# Substitutions at an antibody interface with human APRIL

An arginine stands out on one surface loop of the target, in a site that combines further arginines with an aspartate-rich loop and hydrophobic patches. The target is human APRIL, or tumor necrosis factor ligand superfamily member 13, and the binder is an antibody Fv. All structures and changes in binding described here are computational predictions, not measurements.

Target sequence: AVLTQKQKKQHSVLHLVPINATSKDDSDVTEVMWQPALRRGRGLQAQGYGVRIQDAGVYLLYSQVLFQDVTFTMGQVVSREGQGRQETLFRCIRSMPSHPDRAYNSCYSAGVFHLHQGDILSVIIPRARAKLNLSPHGTFLGFVKL

Starting Fv: VH: QVQLQESGPGLVKPSETLSLTCTVSGFSISRYSLHWVRQAPGKGLEWLGVIEFDGYTIYNTPFTSRLTISVDTSKNQFSLKLSSVTAADTAVYYCARLSSDGFDHWGQGTLVTVSS VL: EIVLTQSPDFQSVTPKEKVTITCRASQSVSSKLHWYQQKPDQSPKLLIKHASESESGIPSRFSGSGSGTDFTLTINSLEAEDAATYYCQQTISDLFTFGQGTKLEIK

This is the structural model for those sequences.
């Protein structure tokens, strides 16, 4: 028997954990450099600070950043660059504890989006020199193609 | 070369809306936020608000009901609208770029006078 | 709201003197405190960021120090061109605030 319908139902998965976080060129942002921790399927390519979409489709995206920073408000933006434009997919915002000894908080967001071939997705913190915990248990980015 | 330049009417009548535009060049707006700061004649600097690279805005508390900051990324332009102005809104208005928590580039400023 | 109080409001100074300007915050701003110079009819100019980091091109006579609530801008040997108004500013909060300013004039 031929099961041709199942050929299109495989879910590509890419779960990424951080290598580094930096503010390039004295910019007003901090960007996270990623490495794969779990990969299934094809069509998603980690490219340092971004993830290239090779297969267009509908994706579940999720991100968490664990902050260790005394700045009153932290959070991250998941951004898409493609076809000459930049677009915010979602933004996460958290208040930070005001006492230095307890300046920890995490910010998690997820959403479902149509992504196009060639899109580059990245995590951008709209604060320069943001202090993050780079533990893979606290900071991560993931994609599931539906 | 990073450049910021404010433009708009120099005279606004009380109760009307003050509108200004900041045109920027020489940097990628995807990595920076634009802030508006004003200075009444003979007075200090007053921060008004910000629009971040993704369009998120934060306004200083006294202005939350009257201030709108917006961006047109295709034109590299940022706009400020301040409604219901009074003589207390007479000031030099600056746009400025934040870089590593410092305002490293400012426009030349534009004086707006609120008078009947 | 974080209030920044500068001292003094005004000072008349002689060239070559050491000048100290203080900024006190109503609550801790950690090291997220920055200093600007504004000359008459000009836009402000960034001098020091993060309490003590000199901006590129700023003369070495300018230095900053402090953390938490108490901050100091020092001009180690005043030059005539340093006559200006100086402002501190905090970025620990998303609601940025400036100090009221300190005006320096040359005697």
């Amino acid at each position: 028997a031929v099961l041709t319908q199942k050929q299109k139902k495989q879910h590509s998965v890419l779960h990424l954990v951080p290598i580094n976080a930096t503010s390039k060129d004295d910019s007003d942002v901090t960007e996270v450099m990623w490495q794969p921790a779990l990969r299934r399927g094809r069509g998603l390519q980690a490219q340092g600070y971004g993830v290239r979409i090779q297969d267009a489709g509908v994706y579940l995206l999720y991100s968490q950043v664990l902050f260790q920073d005394v700045t009153f408000t932290m959070g991250q933006v998941v951004s898409r660059e493609g076809q000459g434009r930049q677009e915010t997919l979602f933004r996460c915002i958290r208040s930070m504890p005001s006492h230095p000894d307890r300046a920890y908080n995490s910010c998690y967001s997820a959403g479902v989006f149509h992504l196009h071939q060639g899109d580059i997705l990245s995590v951008i913190i709209p604060r320069a020199r943001a202090k993050l915990n780079l533990s893979p248990h606290g900071t991560f980015l993931g994609f599931v193609k539906l | 070369q990073v450049q910021l330049q404010e433009s708009g009417p120099g005279l606004v009548k009380p109760s009307e809306t003050l509108s200004l535009t900041c045109t920027v060049s020489g940097f990628s707006i995807s990595r920076y936020s634009l802030h508006w700061v004003r200075q009444a004649p003979g007075k200090g600097l007053e921060w008004l608000g910000v629009i971040e690279f993704d369009g998120y805005t934060i306004y200083n508390t006294p202005f939350t009901s009257r201030l709108t900051i917006s961006v047109d990324t295709s034109k590299n332009q940022f706009s400020l609208k301040l409604s219901s102005v009074t003589a207390a809104d007479t000031a030099v208005y600056y746009c400025a770029r934040l870089s590593s928590d410092g305002f490293d580039h400012w426009g030349q400023g534009t004086l707006v006078t609120v008078s009947s | 709201e974080i209030v920044l109080t500068q001292s003094p409001d005004f000072q008349s100074v002689t060239p070559k003197e050491k000048v100290t300007i203080t900024c006190r915050a109503s609550q801790s701003v950690s090291s997220k405190l920055h200093w600007y110079q504004q000359k008459p009819d000009q836009s402000p100019k960034l001098l020091i960021k993060h309490a003590s980091e000199s901006e590129s091109g700023i003369p070495s006579r300018f230095s900053g120090s402090g953390s938490g609530t108490d901050f100091t801008l020092t001009i180690n040997s005043l030059e005539a061109e340093d006559a200006a108004t100086y402002y501190c500013q905090q970025t620990i909060s998303d609601l940025f605030t400036f100090g009221q300013g300190t005006k320096l004039e040359i005697k």

Numbering is sequential along each chain, and binder residues are labelled heavy or light.

## Trial 1. Heavy 52 and 53, light 32

Changing heavy Glu52 to Trp, heavy Phe53 to Val and light Lys32 to Val leaves the ranking about level, so the start remains the current lead. Heavy Trp52 trades salt bridges with target Arg91 and Arg127 for packing against target Asp28, Val29 and Pro126. The valines give up the phenylalanine's hydrophobic contacts and the lysine's hydrogen bond to target Thr71. The new packing, with added CDR-H1 hydrogen bonds, may offset these losses.

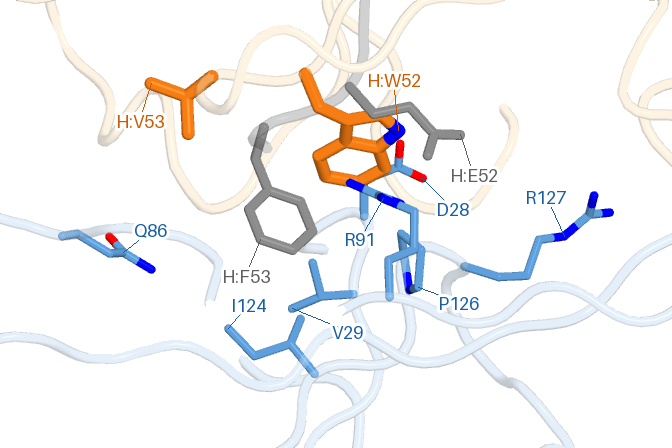
Heavy Glu52 to Trp and Phe53 to Val, with old side chains gray, new ones orange, and target residues including Arg91 and Pro126 blue. Throughout, dashed lines are the polar contacts of just the one model drawn; the discussion ignores those that don't recur across predictions.

## Trial 2. Heavy 32 and 100

With heavy Tyr32 to His and heavy Ser100 to Asp, the design ranks slightly higher and becomes the current lead. The histidine keeps contact with target Ser27 and hydrogen-bonds to the backbone of target Asp26. The aspartate forms a salt bridge with target Arg129, which serine only grazed. Either could account for the gain.

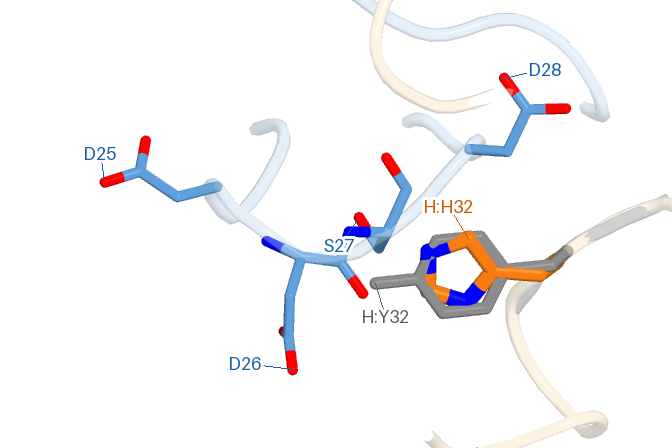
Heavy Tyr32 to His beside target Asp25 through Asp28.

## Trial 3. Heavy 30, 99 and 101

The heavy substitutions Ser30 to Asn, Ser99 to Ala and Asp101 to Asn together rank slightly higher and are carried forward. Heavy Asn30 hydrogen-bonds through its backbone to target Gln86, and heavy Ala99 rests against target Asp26. Neutralizing heavy 101 sacrifices a salt bridge with target Arg127 but removes a negative charge near target Asp28, plausibly easing repulsion.

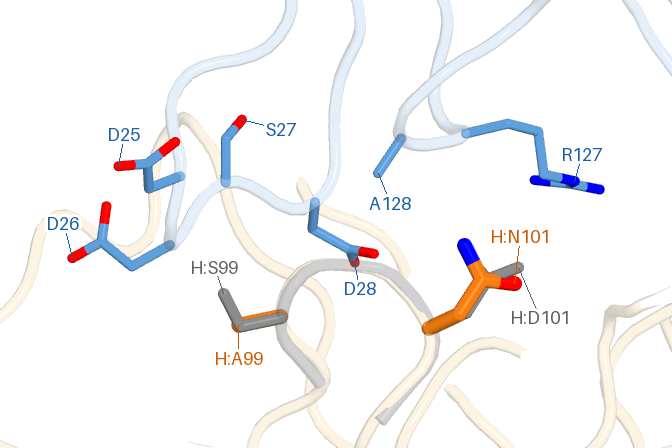
Heavy Ser99 to Ala and Asp101 to Asn, with target Asp26, Asp28, Arg127 and Ala128.

## Trial 4. Heavy 54

Heavy Asp54 to Asn ranks lower and is dropped. Aspartate lies against target Val77 and pairs with target Arg91, whereas the amide only brushes them. Because the side chains are nearly the same size, the lost charge is the likely cause.

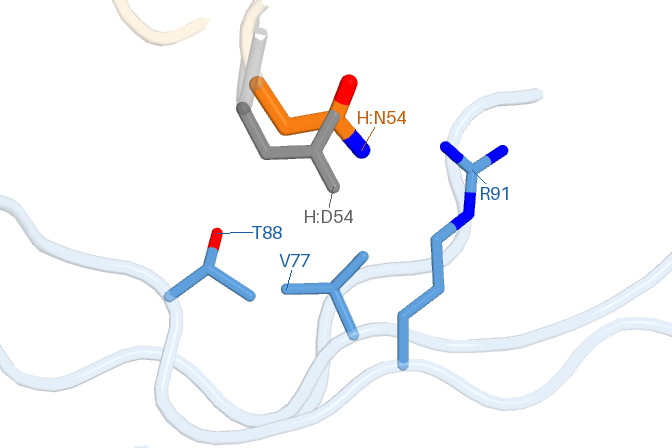
Heavy Asp54 to Asn near target Val77, Thr88 and Arg91.

## Trial 5. Heavy 56

Heavy Tyr56 to Glu makes little difference to the ranking, and the current lead stands. Glutamate retains the ring's contact with target Arg91, without forming a salt bridge, and loses that with target Ile93. An aromatic ring appears dispensable here.

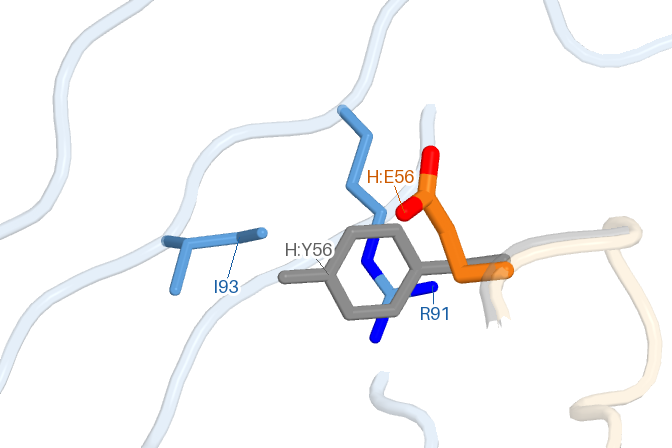
Heavy Tyr56 to Glu with target Arg91 and Ile93.

## Trial 6. Heavy 30, 32 and 99

Returning heavy Asn30 to Ser, His32 to Tyr and Ala99 to Ser gives a variant that ranks slightly lower and is not kept. The tyrosine hydrogen-bonds to target Asp26 and Ser27, but the serines lose steady contact with target Gln86 and Asp26. Neighbouring heavy Arg31 also loses its salt bridge to target Glu31, so part of the cost may be indirect.

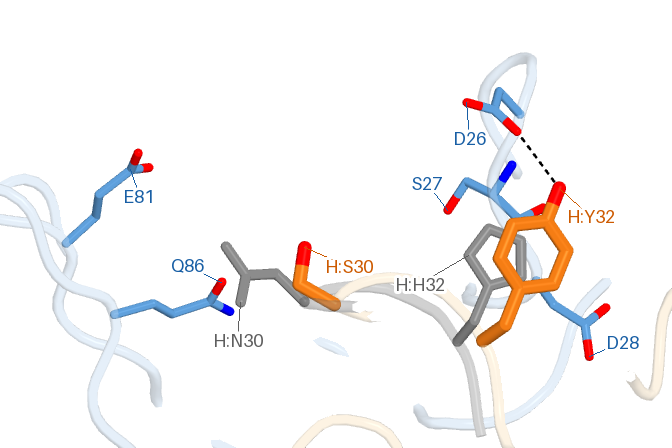
Heavy His32 to Tyr and Asn30 to Ser, with target Asp26, Ser27 and Gln86.

## Trial 7. Heavy 54 and 56, light 50

Combining heavy Asp54 to Gln, heavy Tyr56 to Met and light His50 to Asp ranks far lower, and all are discarded. In the current lead, these heavy residues meet target Arg91 and the histidine meets target Arg129. The variant cannot be placed reliably on the target, so its contacts offer no explanation. Removing the charge at heavy 54 may contribute, as in trial 4.

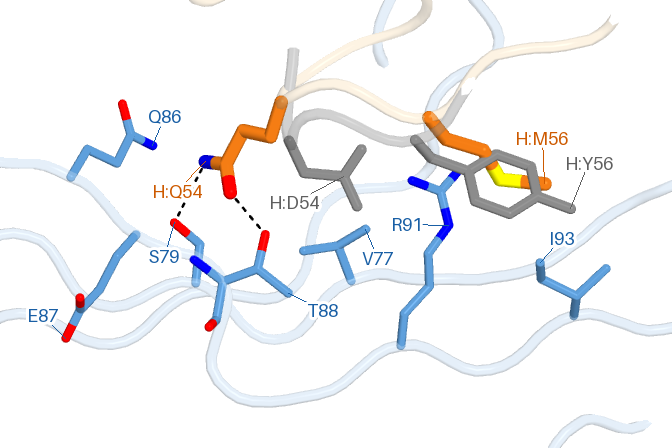
Heavy Asp54 to Gln and Tyr56 to Met, with target Val77, Arg91 and Ile93.

## Trial 8. Heavy 29 and 98, light 91

Heavy Ile29 to Met, heavy Leu98 to Val and light Thr91 to Asp produce a new current lead, ranking slightly higher. Where threonine scarcely reached the target, light Asp91 engages target Arg127 through a salt bridge and a backbone hydrogen bond, while heavy Glu52 loses its bridge to that arginine. Heavy 29 still makes no steady contact, and heavy 98 stays against target Asp28. The new charge pair is a plausible contributor, though it is not tested alone.

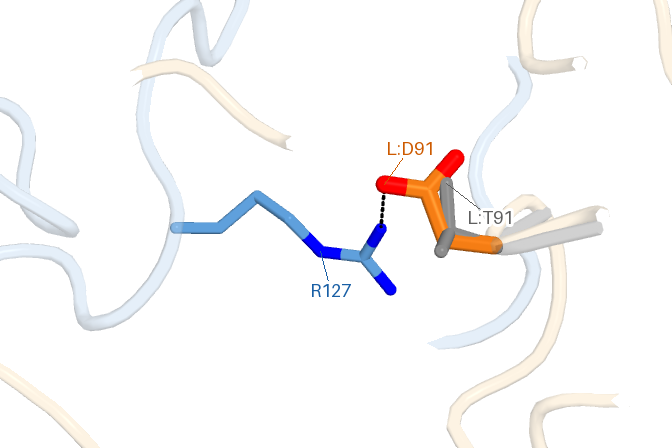
Light Thr91 to Asp beside target Arg127.

## Trial 9. Heavy 32 and 101, light 91

A variant carrying heavy His32 to Tyr, heavy Asn101 to Asp and light Asp91 to Thr ranks lower and is set aside. Hydrogen bonds to the backbone of target Asp26 and Ala128 disappear. The salt bridge with target Arg127 passes from light 91 to heavy 101, where the carboxylate also sits near target Asp28. This suggests that light 91 is the more suitable place for an acid.

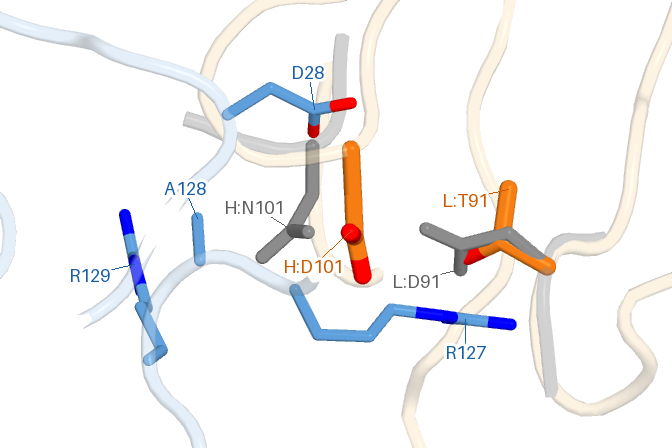
Heavy Asn101 to Asp and light Asp91 to Thr, with target Asp28, Arg127 and Ala128.

## Trial 10. Light 30 and 92

Light Ser30 to Val with light Ile92 to Leu ranks lower, and neither is retained. Valine gains packing against target Val70. Leucine preserves the backbone hydrogen bond to target Phe72 but no longer packs against that residue, and light Ile2 loses it too. The branching of isoleucine may fit this hydrophobic loop better.

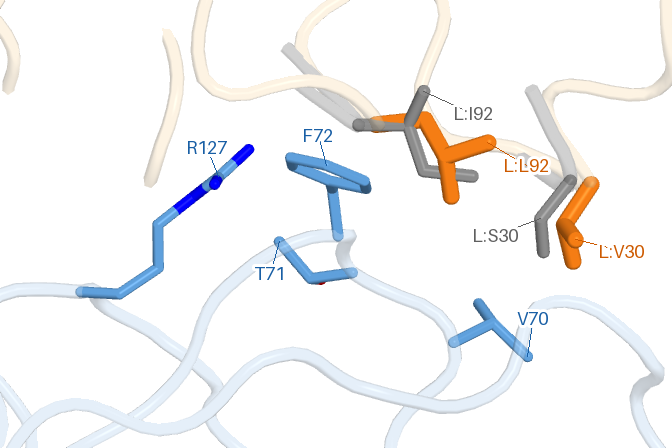
Light Ile92 to Leu and Ser30 to Val near target Val70, Thr71 and Phe72.

## Trial 11. Heavy 32 and 100

After heavy His32 to Ala and heavy Asp100 to Ser, the design ranks lower, leaving the current lead in place. Alanine cannot reproduce the histidine's hydrogen bond to target Asp26. Serine keeps the backbone pairing with target Ser27 and relieves a like-charge approach to target Asp25, but forfeits the salt bridge to target Arg129. The losses apparently outweigh that relief.

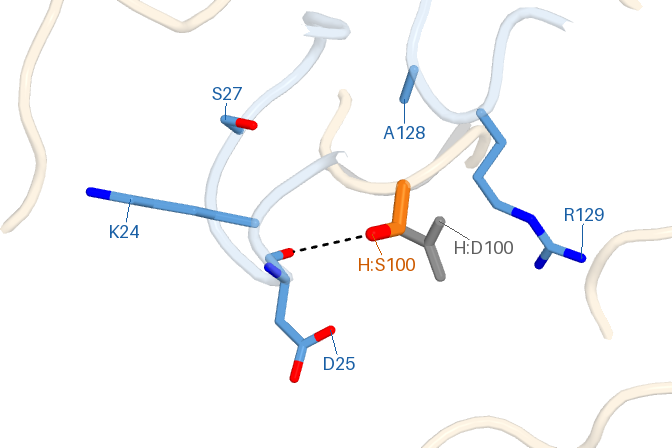
Heavy Asp100 to Ser with target Asp25, Ser27 and Arg129.

## Trial 12. Heavy 102

Heavy Gly102 to Ala ranks slightly higher and is adopted. Neither residue touches the target steadily, so contacts do not explain the result. Alanine allows fewer backbone conformations than glycine and might steady CDR-H3.

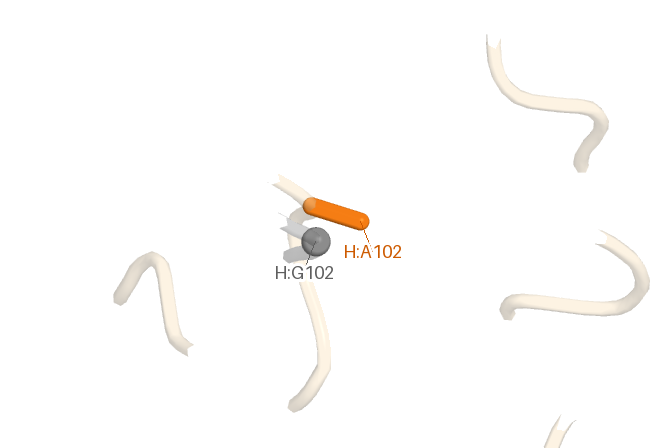
Heavy Gly102 to Ala, with no target residue near enough to draw.

## Trial 13. Heavy 31 and 32

The pairing of heavy Arg31 to Gln and heavy His32 to Arg ranks lower and is not carried forward. Glutamine touches target Ile124 but loses the salt bridge to target Glu31 and hydrogen bonds to target Asp28 and Gln86. Heavy Arg32 keeps the hydrogen bond to target Asp26 and adds a salt bridge there. Shifting the positive charge along the loop does not seem to replace what heavy Arg31 provides.

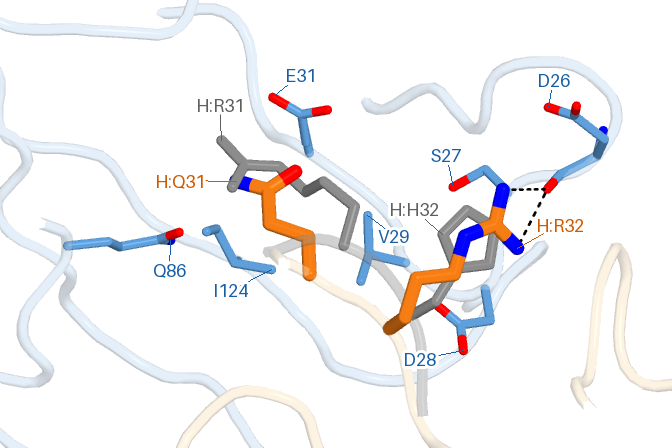
Heavy Arg31 to Gln and His32 to Arg, with target Asp26, Glu31, Gln86 and Ile124.

## Trial 14. Heavy 101

Changing heavy Asn101 to Gly ranks lower, so asparagine stays. Glycine loses both the packing against target Ala128 and the hydrogen bond to its backbone. Asparagine thus seems to offer more than the absence of charge, although added loop flexibility could also count against glycine.

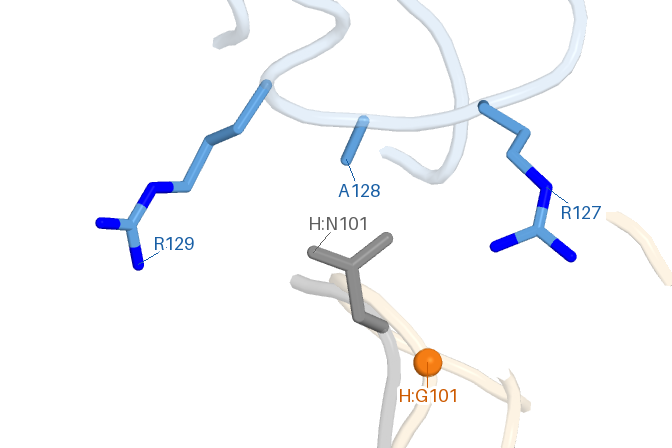
Heavy Asn101 to Gly near target Arg127, Ala128 and Arg129.

## The resulting design and the preferences of the site

The best design overall comes from trial 12, and through slight gains it ranks far higher than the start. It carries heavy Met29, Asn30, His32, Val98, Ala99, Asp100, Asn101 and Ala102, together with light Asp91.

Final Fv: VH: QVQLQESGPGLVKPSETLSLTCTVSGFSMNRHSLHWVRQAPGKGLEWLGVIEFDGYTIYNTPFTSRLTISVDTSKNQFSLKLSSVTAADTAVYYCARVADNAFDHWGQGTLVTVSS VL: EIVLTQSPDFQSVTPKEKVTITCRASQSVSSKLHWYQQKPDQSPKLLIKHASESESGIPSRFSGSGSGTDFTLTINSLEAEDAATYYCQQDISDLFTFGQGTKLEIK

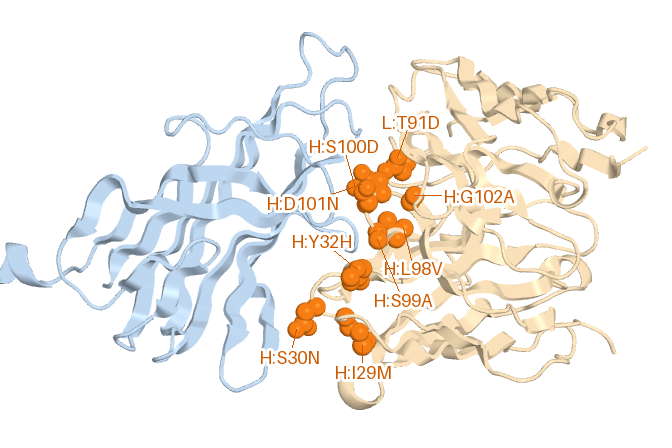
The final complex, with the target pale blue, the binder pale orange and side chains that differ from the start as orange spheres.

The predictions favor acids facing the target's arginines: heavy Asp54 at Arg91, light Asp91 at Arg127 and heavy Asp100 at Arg129, with only the first tested alone. Along the target's acidic stretch, they favor heavy Arg31 reaching Glu31 and heavy His32 bonding to the backbone of Asp26, both inferred from combined substitutions. In CDR-H3, a neutral amide is preferred at heavy 101, and alanine slightly over glycine at heavy 102.

Hydrophobic contact comes from light Ile92 against target Val70 and Phe72, and from heavy Phe53 against target Val29, Val77, Ile124 and Pro126. Heavy 52 and 53 appear to tolerate joint replacement, and heavy 56 accepts glutamate. The predictions argue against neutralizing heavy 54 or removing the side chain at heavy 101 and, less directly, against placing an acid beside target Asp28, giving up heavy Arg31 or loosening the packing around target Phe72.